# Substitutions in a nanobody against a Nocardioides cupin

The most distinctive residue of this site is an arginine on one of the target's strands. It pairs with a glutamate of the starting nanobody and hydrogen-bonds to the CDR3 backbone, next to a hydrophobic patch of valine, methionine and leucine. The target is a cupin domain-containing protein from Nocardioides.

Target sequence: MSAKEDGRVDLTRVAAELVGDLGNHASGRTARTIVHGSGLRTVVMALDTGRELADHKAPGPAVLQVLRGELELRWEGEVAVLREGELIPIPDAIHAVHAQTRCAFMLSVALPSA

Starting nanobody (VHH): QVQLQESGGGSVQPGGSLTLSCAASGYIDSIYEMGWFRQAPGKENEGVAAIDYDGDYTTYADSVKGRFTISRDNAKDTVYLRMNSLKPEDTAIYYCASWYPLYTFGSGVNYWGQGTQVTVSS

Backbone model:
């Protein structure tokens, strides 16, 4: 078990590690939980080229931030192409994420209080 | 196709202990969290405990906090729930589950186990 000093996370390093590990996972997908709070969940995910997170709906208000590479966010016939450094609020709709290149992105979701 | 199989359920006196196991057959995508839910007679299904793939983060329902411990052994594709200081209120069918990491306690469960009965009575 390793302890984080003050809870800081180097997102550039996490993204690189997750992308670098993609070949060890048959799904071509990797993820790591970064913030595991009762009201906020943050996860970094990586996808190999052409892989996707299939249609789903966020459980609360959410944002997607691209850390590496290029991806599409698709919902209700719309497509947003996102590149490293860009952030988009996730629509309150069923959506999918499709990797245009090997990519890594961070998803942050506000959760209702338990 | 992933199948989850629980074991370790049974009957025990109040104050007793049980350990549940959940073995996955087939490949579990490394992005999934896993955990346990339970349903007591006449009650809604409730989340009991959850653990992320790496085991770095666990979540517990308030009703079991301090008494139950979730753990996983990824070499065996198995998740465990150690239940101590069991109470009659813990009587329920316990289900193993896996879900997408943006969700909490089954808001998007992808795979369910068959369930195992835990009965706590004198």
């Amino acid at each position: 078990m390793s302890a984080k000093e003050d809870g800081r996370v180097d997102l550039t390093r996490v993204a690189a590690e997750l992308v670098g590990d993609l070949g060890n996972h048959a799904s071509g997908r990797t993820a790591r939980t970064i913030v595991h709070g009762s009201g906020l969940r943050t996860v970094v995910m990586a996808l190999d080229t052409g892989r996707e997170l299939a249609d789903h709906k966020a459980p609360g208000p959410a944002v997607l931030q691209v850390l590496r590479g290029e991806l599409e966010l698709r919902w209700e016939g719309e497509v947003a192409v996102l590149r490293e450094g860009e952030l988009i609020p996730i629509p309150d709709a069923i959506h999918a994420v499709h990797a245009q290149t090997r990519c890594a992105f961070m998803l942050s979701v506000a959760l209702p209080s338990a | 196709q992933v199948q989850l199989q629980e074991s370790g359920g049974g009957s025990v006196q109040p104050g007793g202990s049980l350990t549940l196991s959940c073995a996955a057959s087939g490949y579990i995508d490394s992005i999934y969290e896993m955990g346990w839910f339970r349903q007591a007679p006449g009650k809604e299904n409730e989340g009991v405990a959850a653990i992320d793939y790496d085991g770095d983060y666990t979540t517990y329902a308030d009703s079991v906090k301090g008494r139950f411990t979730i753990s996983r052994d990824n070499a065996k594709d198995t998740v465990y729930l150690r239940m101590n200081s069991l109470k009659p209120e813990d009587t329920a069918i316990y289900y193993c589950a896996s879900w997408y990491p943006l969700y909490t306690f089954g808001s998007g469960v992808n795979y369910w186990g068959q369930g195992t009965q835990v009965t706590v009575s004198s």

All structures and binding outcomes here are computed, so experiments might show something different. Numbering runs sequentially along each chain rather than by an antibody scheme. Each round starts from the baseline, the best design so far, and is compared with it.

## Round 1: S30L/P101I

Assuming the binder acquires S30L/P101I, the complex is predicted to be more stable. In CDR1, Ser30 hydrogen-bonds to the target's His25 and Arg29 backbone. Leucine gives up those bonds and lies against His25, Thr30 and Ala31. In CDR3, Ile101 keeps the proline's backbone bond to target Arg41 and its contact with Val43, but leaves Met45.

Elsewhere, binder Asp29 settles against target Ser27, binder Ile31 leaves Thr30 and Ala31, and binder Thr59 loses its bond to His36. Better nonpolar packing or a less constrained CDR3 may outweigh the losses. Both substitutions enter the baseline.

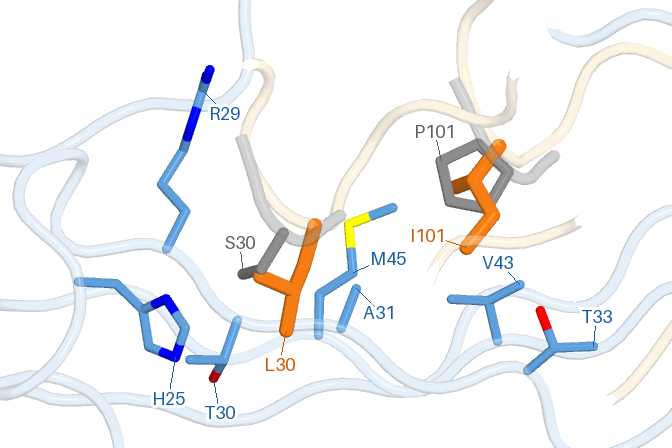
S30L/P101I near target His25, Thr30, Ala31 and Val43, with old side chains gray, new ones orange and target residues blue. Here and below, any dashes link polar atoms that lie close in one sampled model; the text counts only contacts that most of the models share.

## Round 2: D29L/L102D

D29L/L102D is expected to weaken the complex greatly, leaving no reliable binding geometry. Leucine cannot replace Asp29's salt bridge to target Arg29 or its hydrogen bond to Ser27. Meanwhile, aspartate puts a charge where Leu102 meets the target's hydrophobic Val43, Leu107 and Val109. Either mismatch could be enough, and neither substitution is kept.

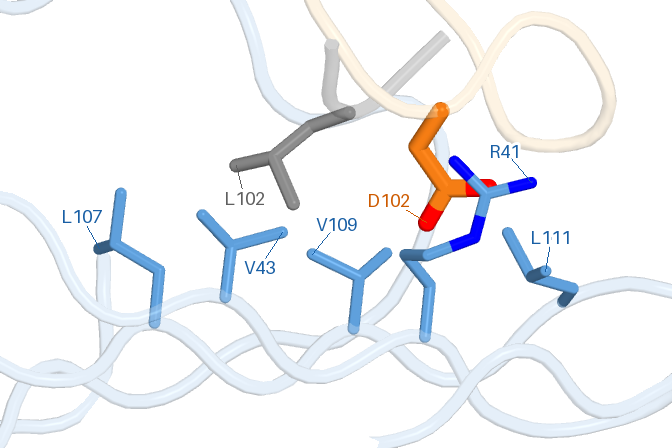
L102D, overlaid on the baseline pose, near target Val43, Leu107 and Val109.

## Round 3: I101L/Y103H

In this binder, I101L/Y103H sharply reduces predicted binding. In the baseline, Ile101 touches target Val43 and Tyr103 rests on target Pro59. Leucine branches differently, and histidine offers a smaller, more polar ring, so both fits may suffer. The variant cannot be placed well enough to tell, and the baseline stands.

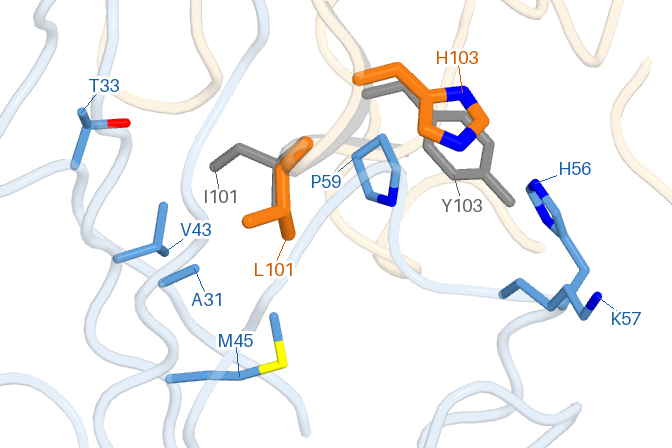
I101L/Y103H with target Val43, Met45, Lys57 and Pro59.

## Round 4: E33R/Y57N

With E33R/Y57N, the modelled complex becomes far less stable and has no settled arrangement. Binder Glu33 is the salt-bridge partner of target Arg41, so reversing its charge probably turns attraction into repulsion. Asparagine also lacks the broad ring that Tyr57 lays against target Thr33 and His36. Both are dropped.

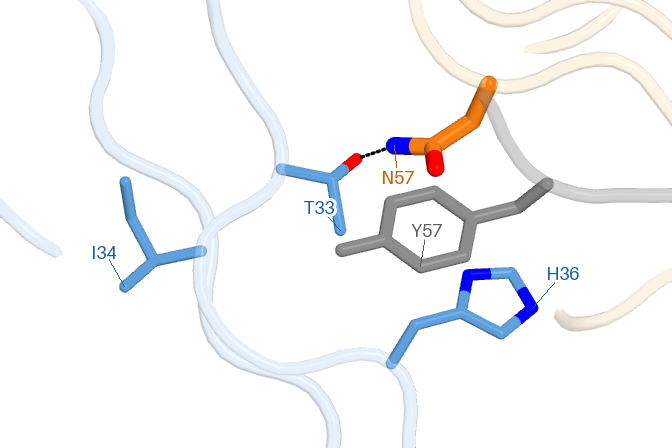
Y57N beside target Thr33, Ile34 and His36.

## Round 5: L30S/Y100N

Note that L30S/Y100N is expected to weaken the complex severely. Position 30 returns to its starting serine, while position 100 loses the ring that covers target Met45, Leu53 and His56. A small amide seems a poor match for that largely nonpolar surface, but without a dependable structure this is only an inference. The baseline is unchanged.

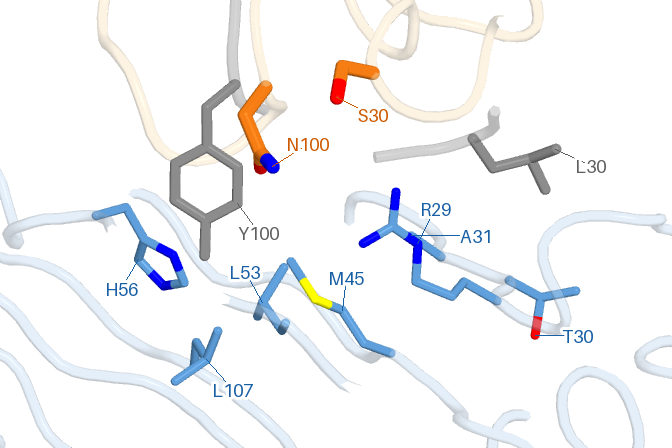
L30S/Y100N, overlaid on the baseline pose, near target Thr30, Ala31, Met45, Leu53 and His56.

## Round 6: D29E/Y32W/Y103L

Here D29E/Y32W/Y103L cuts computed binding heavily, and the binder's placement becomes uncertain. Glutamate keeps Asp29's charge, but its extra length may misalign it with target Ser27 and Arg29. Tryptophan adds bulk where Tyr32 only grazes target Arg29, and Leu103 removes the ring facing Pro59. None is carried forward.

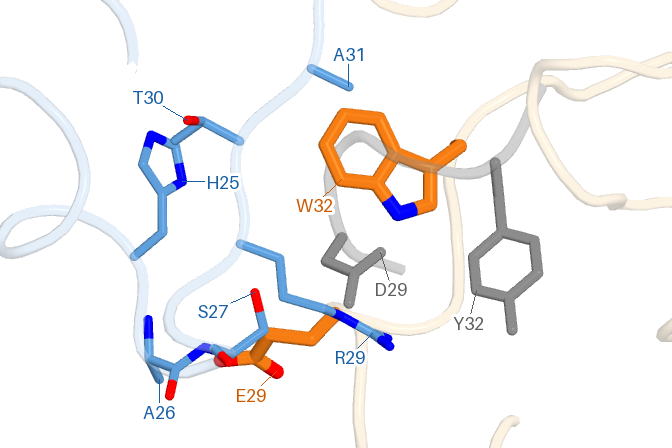
D29E/Y32W, overlaid on the baseline pose, near target His25, Ser27 and Arg29.

## Round 7: Y100T/Y103Q

If the binder takes on Y100T/Y103Q, the predicted complex is much less stable. Both CDR3 tyrosines become smaller polar residues, which presumably cover less of the target's Met45, Leu53, His56 and Pro59. No convincing bound structure emerges, and the tyrosines stay.

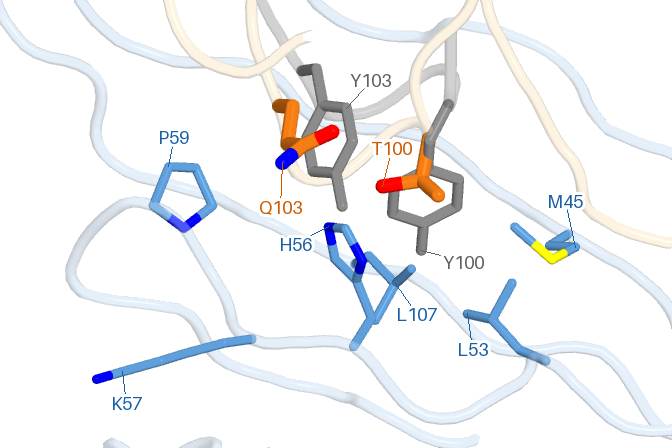
Y100T/Y103Q with target Met45, Leu53, His56 and Pro59.

## Round 8: I101V/Y103F

I101V/Y103F is expected to weaken the complex drastically, and the pair is discarded. The binder loses only a methyl group by target Val43 and a hydroxyl from the ring on Pro59, yet it no longer finds a clear orientation. The baseline contacts do not explain so large an effect.

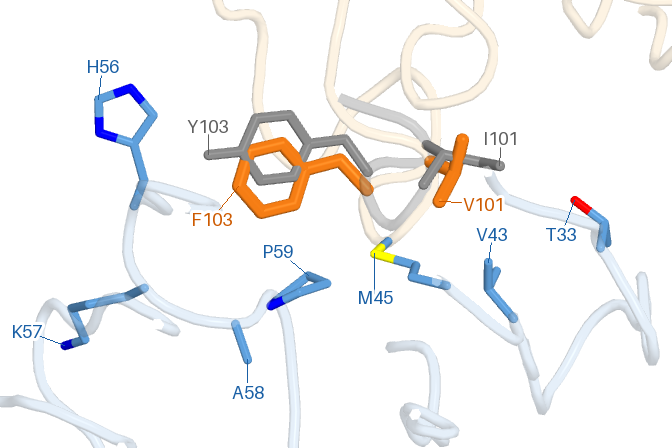
I101V/Y103F with target Val43, Met45, Lys57 and Pro59.

## Round 9: Y103G/T104D

In this nanobody, Y103G/T104D strongly reduces modelled binding. Glycine removes the side chain resting on target Pro59 and may loosen CDR3. Aspartate brings a charge to where Thr104 touches the target's nonpolar Leu111. Both are plausible costs, though the variant's contacts are unresolved. The baseline holds.

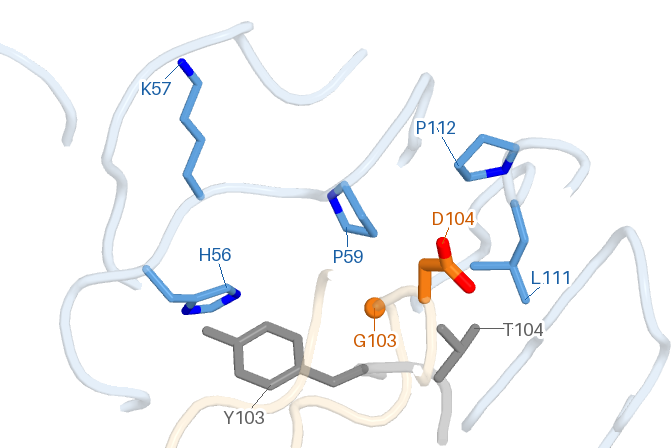
Y103G/T104D near target Pro59, Leu111 and Pro112.

## Round 10: D54M/Y57S/Y100Q

Given D54M/Y57S/Y100Q, the complex is predicted to be far less stable, with no trustworthy geometry. Binder Asp54 has no consistent target contact, so suspicion falls on the lost rings: Tyr57 against target Thr33 and His36, and Tyr100 against Met45, Leu53 and His56. All three substitutions are set aside.

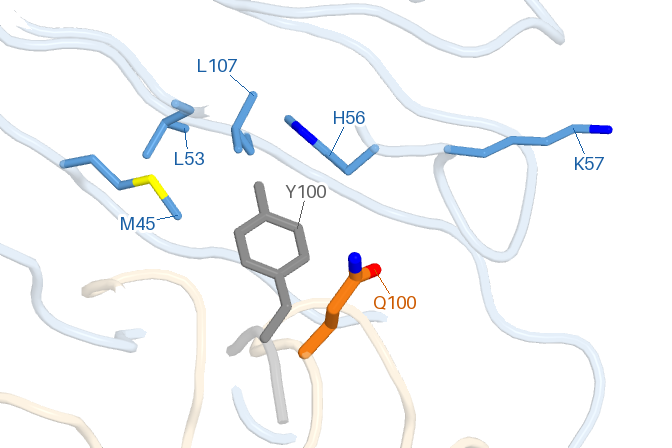
Y100Q among target Met45, Leu53 and His56.

## Round 11: D29S/Y103H

Expect D29S/Y103H to weaken the modelled complex greatly. Serine can hydrogen-bond, but it lacks the charge that pairs Asp29 with target Arg29. His103 again shrinks the ring facing target Pro59, as in round 3. The binding mode is too uncertain to separate these effects, and neither change is kept.

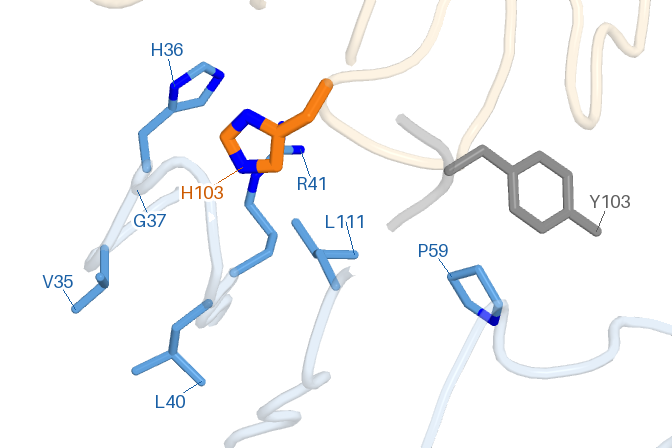
Y103H, overlaid on the baseline pose, with target His36, Arg41, Pro59 and Leu111.

## Round 12: E33L/Y100F/L102F

In this binder, E33L/Y100F/L102F lowers predicted binding steeply, leaving no well-defined complex. Leu33 cannot form the salt bridge to target Arg41, Phe100 lacks the tyrosine hydroxyl, and Phe102 may be too bulky for the target's Val43, Leu107 and Val109 patch. Extra hydrophobicity is apparently not enough here, and the baseline stays.

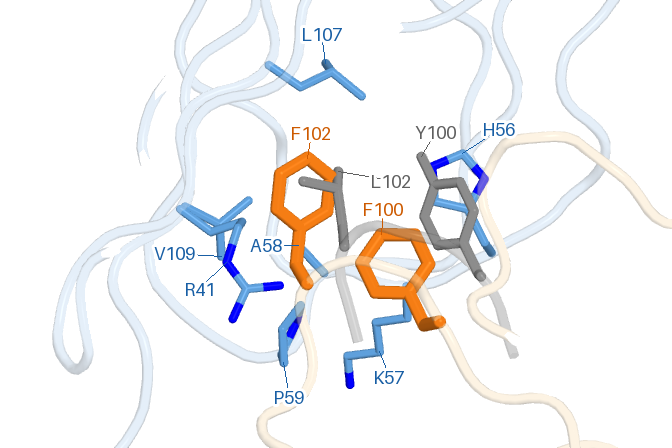
Y100F/L102F near target Arg41, His56, Leu107 and Val109.

## Round 13: D56R/Y57W

Assuming the binder acquires D56R/Y57W, the computed complex is more stable. In CDR2, Trp57 keeps the tyrosine's contacts with target Thr33 and His36 and adds a hydrogen bond to the Thr33 backbone. An indole offers both a broad face and an NH donor, which may suit this strand.

Arg56 reaches target Arg32, whereas Asp56 has no stable partner. Their like charges sit close together, a possible cost, although arginines can stack. The pair joins the baseline, with the credit undivided.

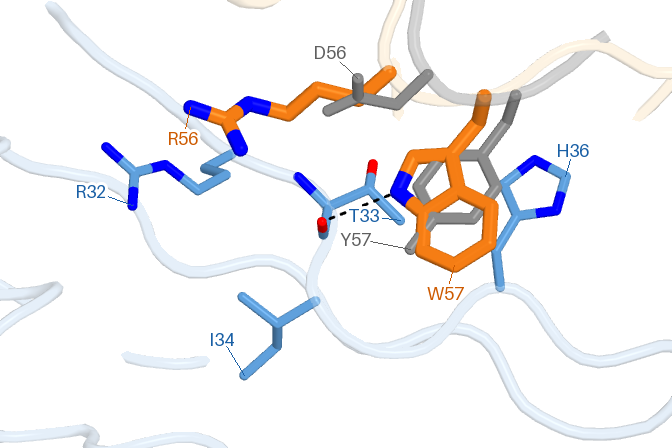
D56R/Y57W against target Arg32, Thr33 and His36.

## Round 14: L30N/Y53N/S107R

L30N/Y53N/S107R is expected to strengthen the complex. Asn30 keeps the leucine's contacts with target His25 and Thr30, and trades packing on Ala31 for a hydrogen bond to its backbone. Asn53 bonds to that backbone too, while Arg107 lies along target Pro59 and Leu111 and bonds to the Pro112 backbone. Neither Tyr53 nor Ser107 has a lasting contact to give up.

Binder Leu102 also gains target Met45, although Asp29 no longer packs against Ser27 and Tyr103 leaves Pro59. The new backbone bonds and wider footprint plausibly explain the gain. All three substitutions are carried forward.

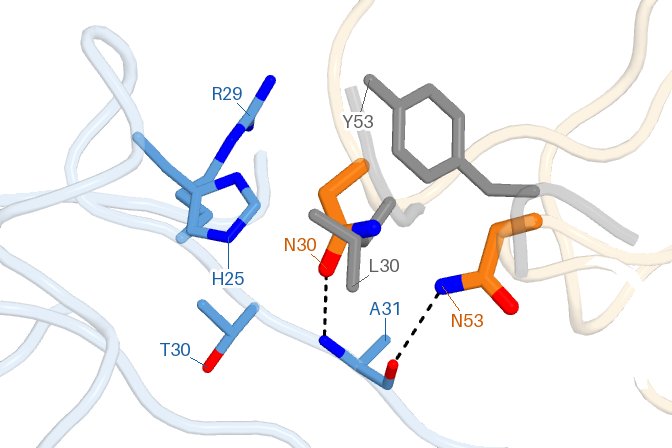
L30N/Y53N near target His25, Thr30 and Ala31.

## Round 15: Y27H/Y100N

On this baseline, Y27H/Y100N greatly reduces predicted binding. Tyr27 lies against target Ala26 and Ser27 and hydrogen-bonds to the latter, while Tyr100 covers target Met45 and His56. Neither replacement holds a contact, perhaps because both are shorter.

The binder also loses Asn30's bond to Ala31, Thr104's contact with Arg41 and Arg107's with Leu111, which suggests a wider loosening. Both tyrosines are retained.

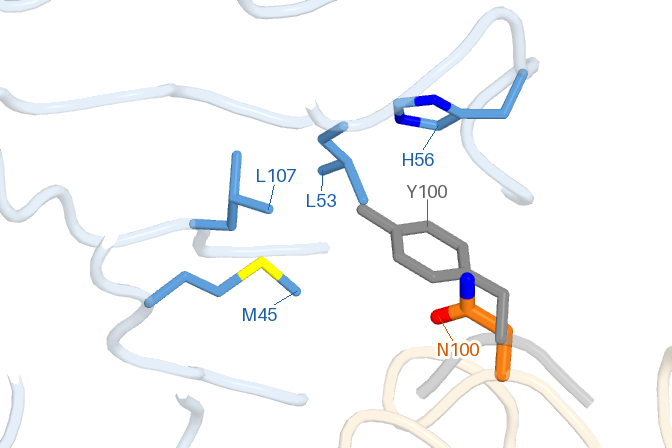
Y100N with target Met45, Leu53, His56 and Leu107.

## Round 16: Y27L/I101V

With Y27L/I101V, the complex is predicted to be less stable. Leu27 loses the tyrosine's hold on target Ala26 and Ser27, whereas Val101 preserves the backbone bond to Arg41 and the contact with Val43. That points toward position 27 without proving it. Nearby, binder Asn30 shifts its hydrogen bond from target Ala31 to Thr30, which binder Ile31 now touches too. The baseline stands.

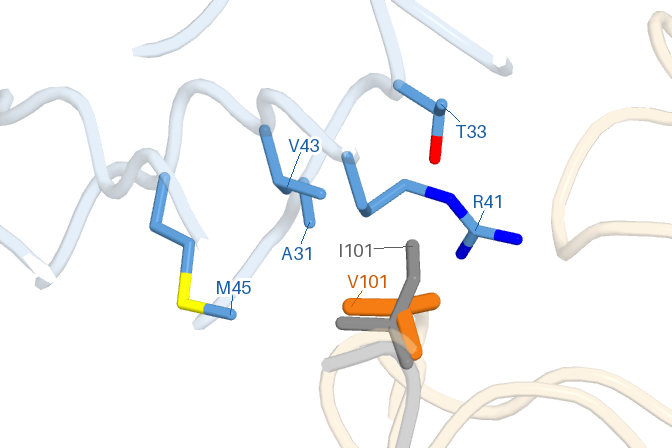
I101V near target Arg41, Val43 and Met45.

## Round 17: N53W/R107H

N53W/R107H is expected to make the complex much weaker. Trp53 touches target Ala31 but loses the asparagine's backbone bond. His107 keeps none of the arginine's contacts with target Pro59, Leu111 and Pro112, probably for lack of reach.

CDR1 suffers as well: although Ile31 gains target Ala31, Asp29 loses its bonds to Ser27 and Arg29, and Asn30 leaves His25. Crowding by the indole could be responsible. Neither substitution is kept.

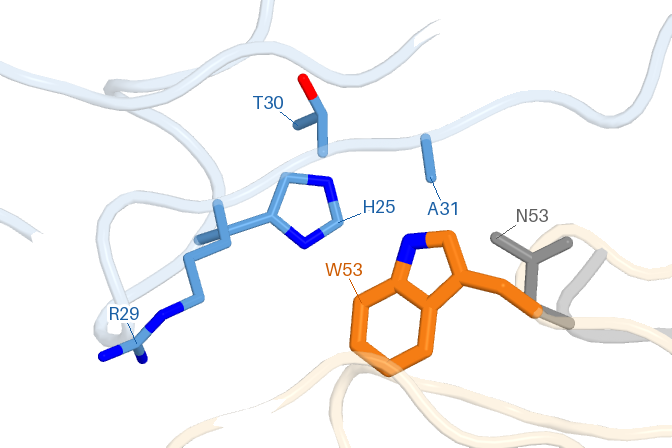
N53W beside target His25, Arg29, Thr30 and Ala31.

## The resulting design

The best design comes from round 14. It carries S30N/Y53N/D56R/Y57W/P101I/S107R relative to the start and is predicted to bind far better.

Final sequence: QVQLQESGGGSVQPGGSLTLSCAASGYIDNIYEMGWFRQAPGKENEGVAAIDNDGRWTTYADSVKGRFTISRDNAKDTVYLRMNSLKPEDTAIYYCASWYILYTFGRGVNYWGQGTQVTVSS

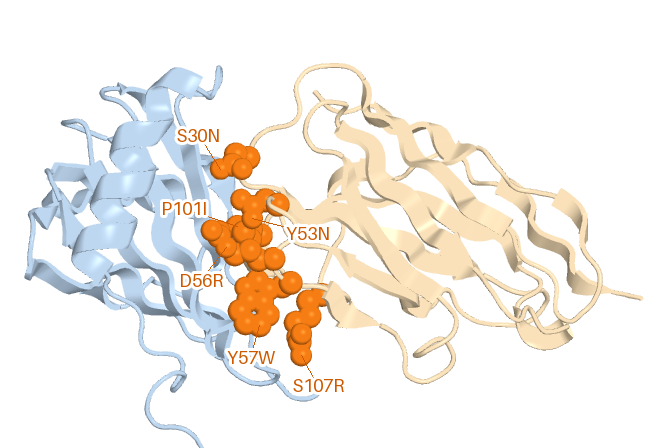
The final complex, with the target pale blue, the binder pale orange and side chains that differ from the start as orange spheres.

## What this target wants

No substitution is tested alone, so these preferences are inferred. The predictions favor a hydrophobic CDR3 core: Tyr100 on target Met45 and His56, Ile101 on Val43, and Leu102 across Val43, Met45, Leu107 and Val109. Around it, they favor acidic partners for the target's arginines, with binder Asp29 facing Arg29 and Glu33 facing Arg41.

They also favor side chains that hydrogen-bond to the target's backbone. On the binder, that means Tyr27 for Ser27, compact asparagines at 30 and 53 for Ala31, Trp57 for Thr33, and a long Arg107 for Pro112. Binder Arg56 is at least tolerated beside target Arg32.

The predictions disfavor removing those acids, putting charge into the hydrophobic patch, shrinking the aromatics at binder positions 27, 57 and 100, or combining bulk at 53 with a shorter residue at 107. They also support leaving binder Tyr103 alone: every variant that changes it fares much worse, although it has no steady contact in the final model.